# Swapping side chains on a minibinder for ribosomal protein uL11

A glutamate is the only charged residue at this site on large ribosomal subunit protein uL11. It lies on a mostly nonpolar strand, beside a proline-rich loop and helix.

Target: MTSIVEALVPGGKANPGPPLGPALGPLGVNIKEVVEKINEKTRDYNGMQVPVKVIVDDKKNVEIEVGTPPTASLVMKELGIQKGSGNAGSEVVGNLTISQVAKVARMKKEDVLSYDLKAAMKEVMGSCVPMGVNVEGMKAKDCQKALDEGKFDDLLAGEAW

Starting binder, 63 residues: SWARVRQAADQLIAAIRYLRGLRRQIRRARSRRERRELRQEYRDEKEQARLQHEFNLRLIAAQ

Predicted complex (target, then binder):
């Protein structure tokens, strides 16, 4: 029987507290060793929340899979902020350029099965809406429409997908 | 799958218990400096728990 613990950890800074300690304790593994392995595998993600999957088999073997950070974490990193807006309808906490949106979309390429850069970029902009993040000086939802209308096609020319 | 729903619930319960423990430590703090540090830890852990729960809900929605 294989147990899977899926958790979001601060890169390089995972600790034995929740959610890892309480989730791993019943599985009988060395929590400190698991946390150390997570921190080794995530040290390049310092400052970002990183999804990890801790896979424990019935022989107590531990495998650690590191995922791509959530879109919101990548947006916050790109803006240099630590959290989004608690009040997205009236508070703007940052602005991304269309090029920065494309950059984030490329970082997520491995996690999505999209064959279209614009589709991936709209997904990124969709995450910006609840965060209170504008794109190109406009509401992210409005920028999604502008992208569909081709307003940024010249800027995206030559962008490989 | 039900495993991700169960995991989300278990992790939220564990976070709530941990935060309650921090609140008890804040009430018993022996100095203003210790209390301030514990309150900062409480805020950080509360934010981490919120992010974790949001992540777990997205995992459930993706299945």
């Amino acid at each position: 029987m294989t147990s899977i613990v899926e958790a979001l950890v601060p890169g390089g800074k995972a600790n034995p507290g929740p959610p890892l300690g309480p989730a791993l304790g019943p599985l009988g593994v060395n929590i400190k060793e698991v946390v150390e392995k997570i921190n080794e595998k995530t040290r390049d993600y310092n400052g970002m929340q990183v999804p990890v999957k801790v896979i424990v088999d019935d022989k107590k073997n531990v495998e650690i899979e590191v995922g791509t950070p959530p879109t919101a974490s990548l947006v916050m990193k790109e803006l240099g902020i630590q959290k989004g807006s608690g009040n997205a309808g009236s508070e703007v906490v940052g602005n991304l350029t269309i090029s920065q949106v494309a950059k984030v979309a490329r970082m997520k390429k491995e996690d999505v099965l999209s064959y279209d850069l614009k589709a991936a970029m709209k997904e990124v902009m969709g995450s910006c809406v609840p965060m209170g993040v504008n794109v190109e000086g406009m509401k992210a939802k409005d920028c999604q429409k502008a992208l569909d209308e081709g307003k940024f096609d010249d800027l995206l020319a030559g962008e490989a997908w | 799958s039900w495993a991700r729903v169960r995991q989300a619930a278990d992790q939220l319960i564990a976070a709530i218990r941990y935060l309650r423990g921090l609140r008890r430590q804040i009430r018993r703090a022996r100095s203003r400096r210790e209390r301030r540090e514990l309150r900062q830890e409480y805020r950080d852990e509360k934010e981490q728990a919120r992010l974790q729960h949001e992540f777990n809900l997205r995992l459930i929605a993706a299945q």

Structures and effects on binding are all computed, reflecting how a structure prediction model scores the interface, and nothing is measured. The binder faces the site with two helices. Each variant is built on the best design so far, called the reference. Target residues are labelled as such, and all others are the binder's.

## Ala15Ser, Gln48Glu, Asn56Leu

These swaps are predicted to weaken binding, and no reliable pose emerges. In the reference, Gln48 on helix 2 hydrogen-bonds to target Gln49 and the backbone of target Leu8, while Ala15 and Asn56 only graze the surface. Glutamate lacks glutamine's hydrogen-bond donor, a possible cause.

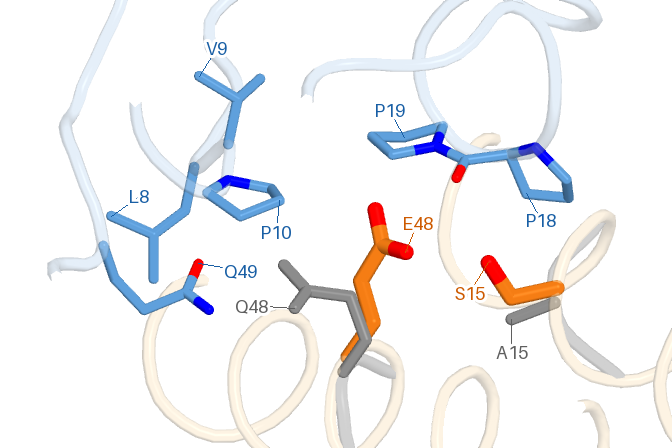
Gln48Glu and Ala15Ser, laid onto the earlier pose near target Leu8, Pro18 and Gln49, with old side chains gray, new ones orange and target residues blue. The close-ups each come from a single predicted structure, whose polar contacts are dashed; some don't hold up in repeat predictions, and the text doesn't count them.

## Arg4His, Gln7Met, Gln48Met

Predicted affinity falls sharply, and the binder's placement becomes uncertain. On helix 1, the original Arg4 forms a salt bridge with target Glu6, and Gln7 hydrogen-bonds to that residue's backbone. Histidine is shorter and mostly neutral, and methionine cannot reproduce either glutamine's bonds, so several polar anchors probably go at once.

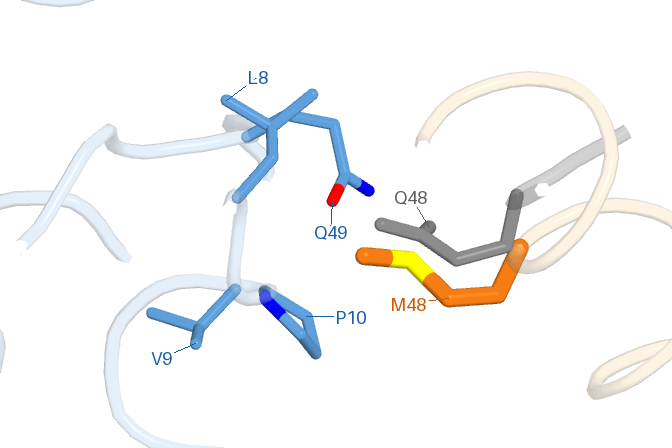
Gln48Met with target Leu8, Val9, Pro10 and Gln49.

## Gln7Glu, Gln11Leu, Gln52Val

This variant is far inferior by the score and has no dependable pose. All three glutamines hydrogen-bond to the target strand's backbone, Gln7 and Gln11 at target Glu6 and Gln52, from helix 2, at target Leu8. Leucine and valine side chains cannot do this, and the new glutamate may repel target Glu6.

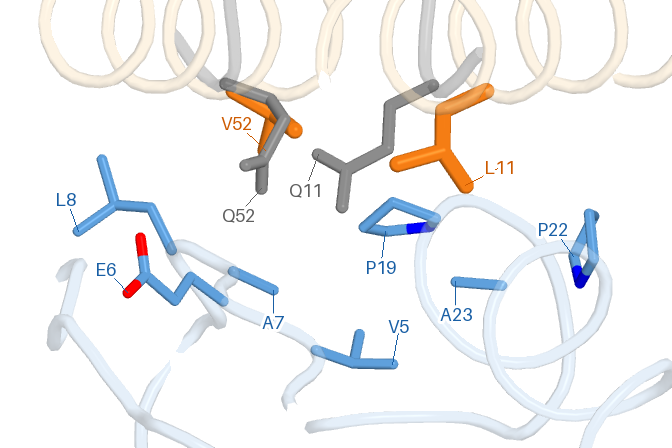
Gln52Val and Gln11Leu with target Glu6, Leu8 and Pro19.

## Arg4Leu, Leu59Ile

The pair is predicted to diminish binding greatly, leaving the complex unresolved. Both original residues meet target Glu6, Arg4 through charge and Leu59, late in helix 2, through packing. Losing the salt bridge is a plausible cause, though the branching of isoleucine may also matter.

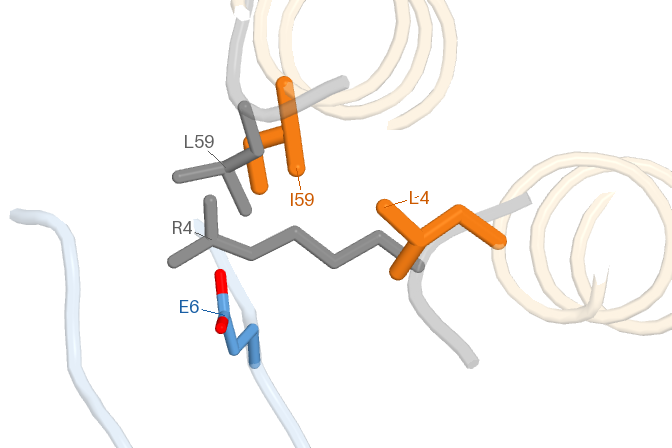
Leu59Ile and Arg4Leu with target Glu6.

## Gln11Arg, Gln48Leu

Predicted affinity falls, and no trustworthy pose is found. Leucine cannot keep Gln48's bonds to target Leu8 and Gln49. Arginine can donate hydrogen bonds, but its charge may be unwelcome where Gln11 rests against nonpolar target Pro19.

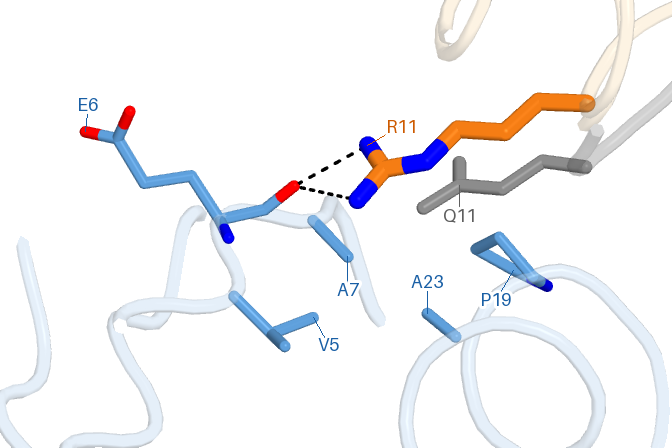
Gln11Arg with target Glu6, Pro19 and Ala23.

## Gln48Ser, Gln52Phe

These two are predicted to weaken binding severely, with no clear docking arrangement. Both glutamines bond to the backbone of target Leu8. Serine is probably too short to reach it, and phenylalanine offers only a bulky ring.

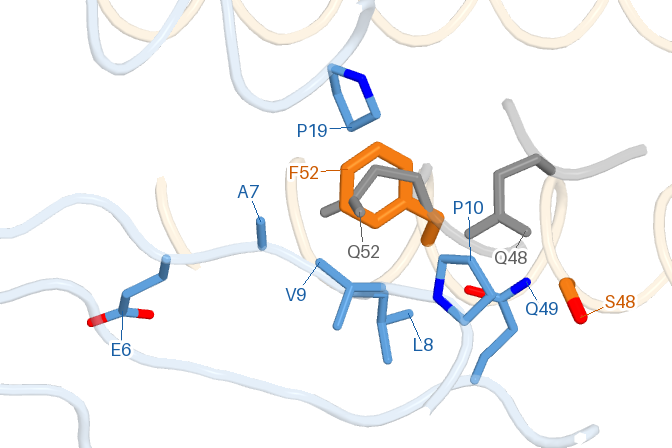
Gln52Phe and Gln48Ser with target Ala7, Leu8 and Gln49.

## Arg4Thr, Tyr18Phe, Phe55Leu

The result is much inferior by the score, and its pose is unreliable. Threonine cannot form the salt bridge to target Glu6, and leucine offers less surface than Phe55, which covers target Ala7, Leu8 and Pro51 from helix 2. Position 18, against target Pro18, keeps its ring and seems the mildest change.

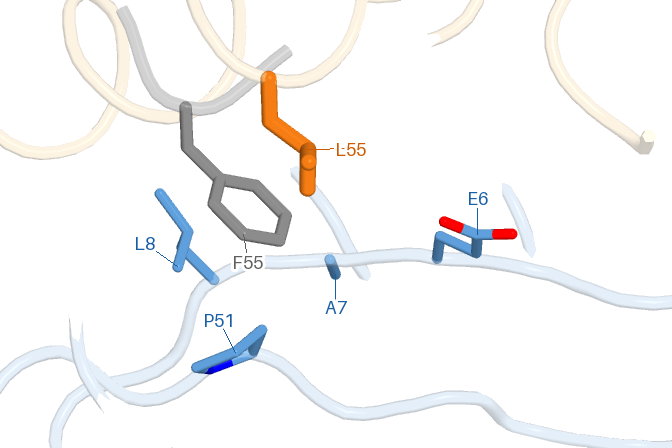
Phe55Leu with target Ala7, Leu8 and Pro51.

## Tyr18Trp, Glu45Ser

Together these are predicted to boost binding, and the variant becomes the reference. Tyr18 on helix 1 packs only against target Pro18, whereas Trp18 spreads across target Pro16, Gly17, Pro18 and Pro22. Aromatic faces stack well on proline, so the larger ring is the likelier contributor. Position 45 on helix 2 stays marginal, shifting from target Asn15 to Pro18.

Elsewhere, Ala15 settles against target Pro18, and Gln52 takes over from Gln7 and Gln11 in bonding to the backbone of target Glu6.

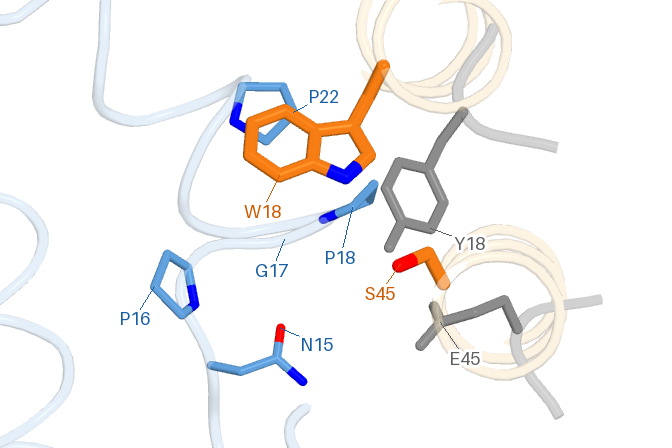
Tyr18Trp and Glu45Ser with target Asn15, Pro16, Gly17, Pro18 and Pro22.

## Gln7Leu, Gln11Val, Gln52Tyr

Predicted affinity drops. Leu7 and Val11 replace glancing contacts with packing on the target helix, both reaching target Ala23. Tyr52 keeps the backbone bond to target Glu6 but loses the one to target Leu8, while Ala15 leaves target Pro18 and Trp18 leaves target Gly17. The added nonpolar contact apparently fails to repay these losses.

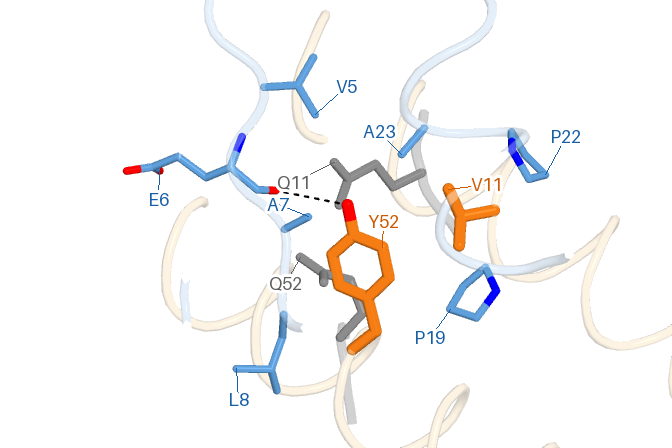
Gln52Tyr and Gln11Val with target Glu6, Leu8, Pro19 and Ala23.

## Gln7Asp, Ala14Asn, Gln48Trp

This combination is predicted to diminish binding. Trp48 lies across target Leu8, Val9, Pro10 and Gln49 but makes none of Gln48's hydrogen bonds, and Gln52 loses its bond to target Glu6. Asp7 has no lasting contact, and Asn14 meets target Pro22 as alanine does. Packing seems a poor substitute for hydrogen bonds along this strand.

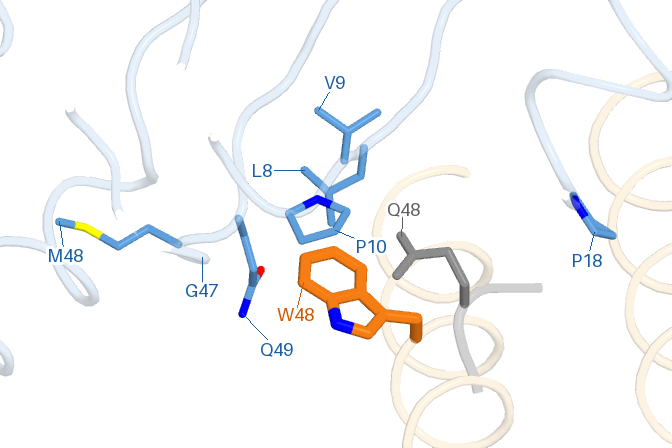
Gln48Trp with target Leu8, Val9, Pro10 and Gln49.

## Ala14Gly, Leu59His

Predicted affinity is essentially unchanged, so the reference stands. Gly14 on helix 1 only brushes target Pro22, and His59 only brushes target Glu6, where both predecessors pack. Phe55 loses some packing too, while Gln11 regains its backbone bond to target Glu6. The changes may offset each other, or the lost contacts may matter little.

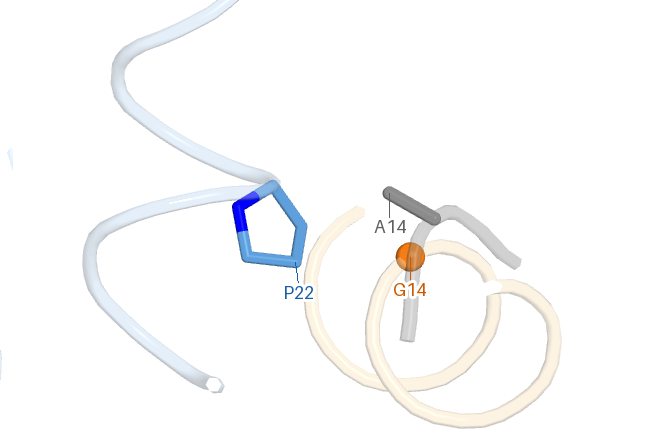
Ala14Gly with target Pro22.

## Arg4Tyr, Ala14Met

The variant is inferior by the score. Tyr4 gives up the salt bridge with target Glu6 and finds no stable partner, while Met14 reaches only target Pro22, as alanine does. The missing charge pair is the most evident explanation.

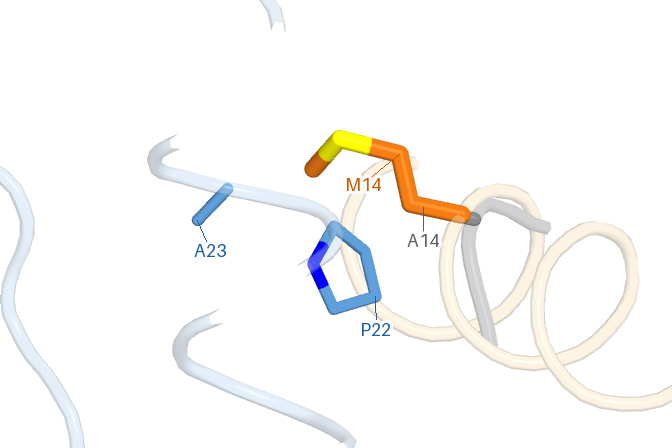
Ala14Met with target Pro22 and Ala23, the old binder laid onto the new pose.

## Gln52Met, Leu59Phe

Predicted affinity plunges, and the binder has no settled position. Gln52 bonds to the backbone of target Glu6 and Leu8 while packing on target Ala7 and Pro19. Methionine is similar in size but lacks the amide, which probably matters, though Phe59 may also crowd target Glu6.

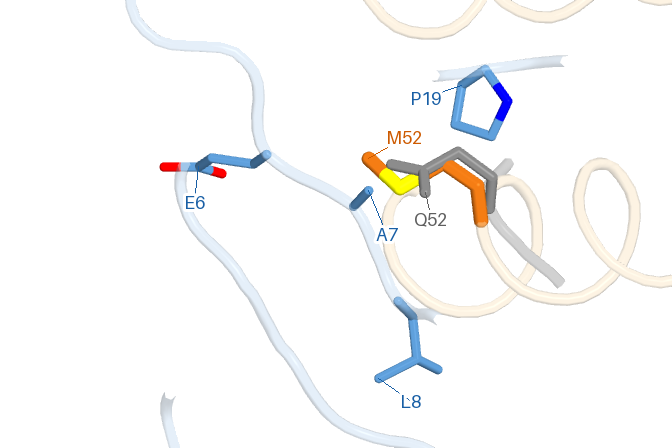
Gln52Met with target Glu6, Ala7, Leu8 and Pro19.

## Ala14Gly, Leu51Ile, Phe55Tyr

These swaps are predicted to strengthen binding, and all three are carried forward. Tyr55 stays on target Leu8 and reaches target Pro70, giving up Phe55's packing on target Glu6, Ala7 and Pro51. Ile51 rests on target Gln49 as leucine does, and Gly14 loosens contact with target Pro22. The backbone bond to target Glu6 passes from Gln52 to Gln11, and Leu59's packing there fades.

These contacts do not readily explain the gain. Gly14 also appears in the unchanged variant, which tentatively points to the helix 2 swaps.

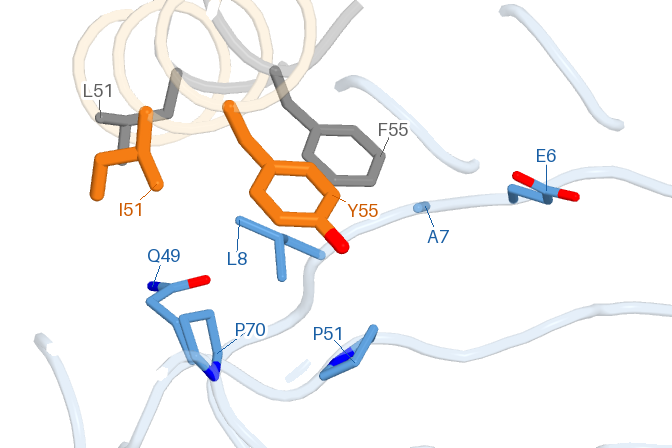
Phe55Tyr and Leu51Ile with target Leu8, Gln49, Pro51 and Pro70.

## Gln11Met, Asn56Ser

Predicted affinity rises, making this the new reference. Met11 trades the backbone bond to target Glu6 for packing on target Pro19 and Ala23, a nonpolar patch suited to its flexible chain. Gln52 resumes that bond, Gln7 gains one to the backbone of target Ile4, and Tyr55 picks up target Ala7.

Position 56 has no lasting contact before or after, so methionine is the likelier cause. Leucine and valine at position 11 appear in inferior variants, but those also replace Gln7 and Gln52.

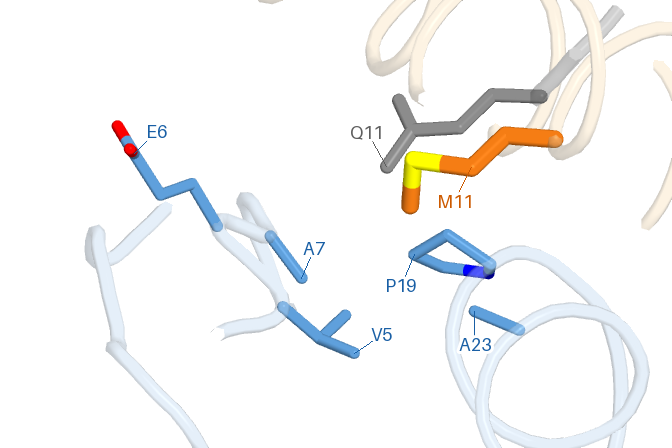
Gln11Met with target Glu6, Pro19 and Ala23.

## Ser45Thr, Ile51Met, Leu59Tyr

This helix 2 trio is predicted to weaken binding greatly. Thr45 and Met51 keep their predecessors' packing on target Pro18 and Gln49, respectively. Tyr59 loses leucine's contact with target Glu6, and Tyr55 slips off target Ala7. Such modest changes do not account for so large a fall.

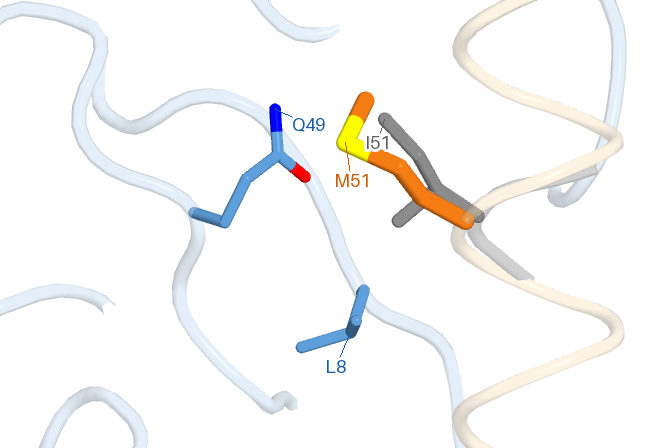
Ile51Met with target Leu8 and Gln49.

## Gln52Tyr, Tyr55Leu, Leu59His

By the score this variant is far inferior, and no credible pose is obtained. It replaces Gln52's backbone bonding, Tyr55's ring over target Ala7 and Leu8, and Leu59's packing on target Glu6. His59 is tolerated in an earlier variant, so suspicion falls mainly on the other two swaps.

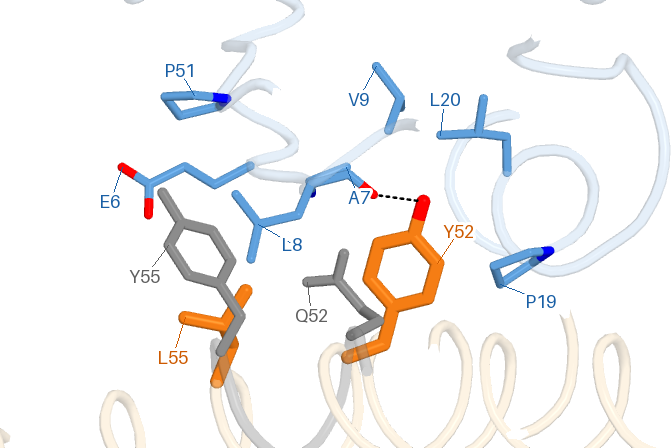
Gln52Tyr and Tyr55Leu with target Glu6, Ala7, Leu8 and Pro19.

## Gln7Val, Ala15Leu

Predicted affinity falls steeply. Val7 loses touch with the target, whereas Gln7 bonds to the backbone of target Ile4 and Glu6 and packs on target Val5. Leu15 extends alanine's contact from target Pro18 to Pro19 and Pro22, but Trp18 loses target Pro16. Lost bonds and crowding along helix 1 could both contribute.

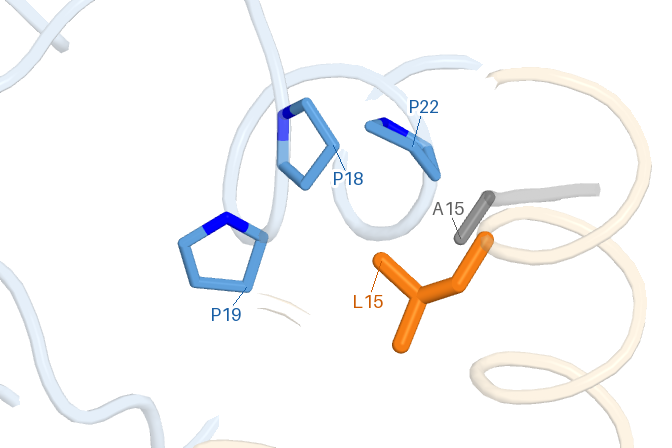
Ala15Leu with target Pro18, Pro19 and Pro22.

## Ala49Ile, Ile51Lys, Leu59Asn

These helix 2 swaps are predicted to diminish binding. Ile49 packs against target Pro18, which alanine only grazes, Lys51 keeps contact with target Gln49, and Asn59 nearly lets go of target Glu6. Little else changes, so the cause is unclear.

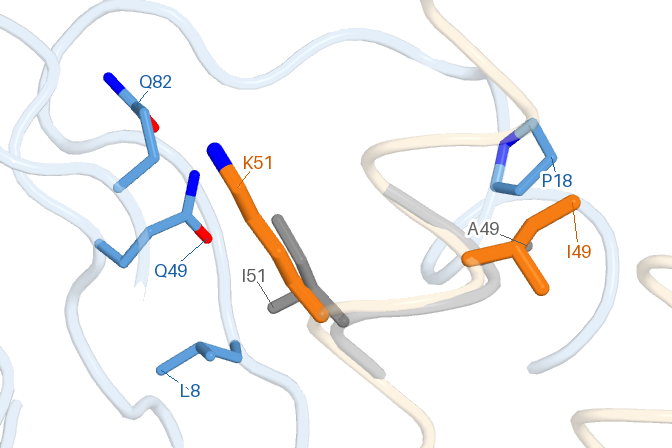
Ile51Lys and Ala49Ile with target Leu8, Pro18 and Gln49.

## What uL11 asks of a binder

The best design carries Gln11Met, Ala14Gly, Tyr18Trp, Glu45Ser, Leu51Ile, Phe55Tyr and Asn56Ser. It is far superior to the start by the score, and its interface is modelled with confidence.

Final binder: SWARVRQAADMLIGAIRWLRGLRRQIRRARSRRERRELRQEYRDSKEQARIQHEYSLRLIAAQ

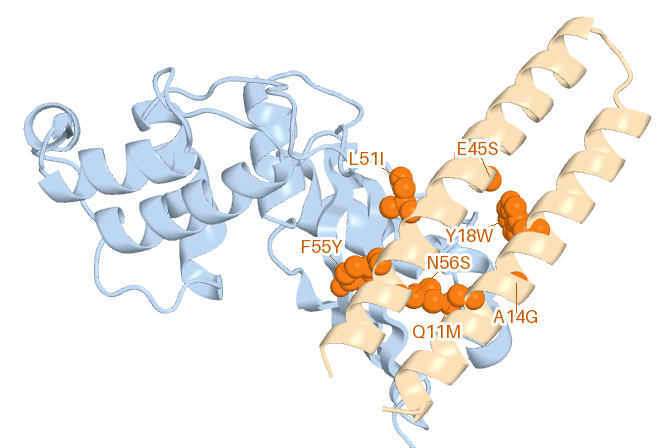
The final complex, with the target pale blue, the binder pale orange and side chains that differ from the start as orange spheres.

Along the target strand, the predictions favor polar partners: Arg4 for the charge of target Glu6, and Gln7, Gln48 and Gln52 for the backbone at target Ile4, Glu6 and Leu8. Every variant replacing one of these is inferior by the score, although no swap is tested alone.

Over the target's prolines, they favor a broad aromatic at position 18 and a flexible nonpolar chain at 11, with small residues at 14, 15 and 45. On helix 2, the preferred combination has isoleucine at 51 against target Gln49, tyrosine at 55 over target Ala7 and Leu8, and leucine at 59 beside target Glu6.

The predictions argue against removing the salt bridge, trading the strand-binding glutamines for hydrophobic or acidic residues, shrinking position 55 to leucine, and placing aromatics as bulky as phenylalanine or tyrosine at 59. Added packing appears to help only while the strand's hydrogen bonds are preserved.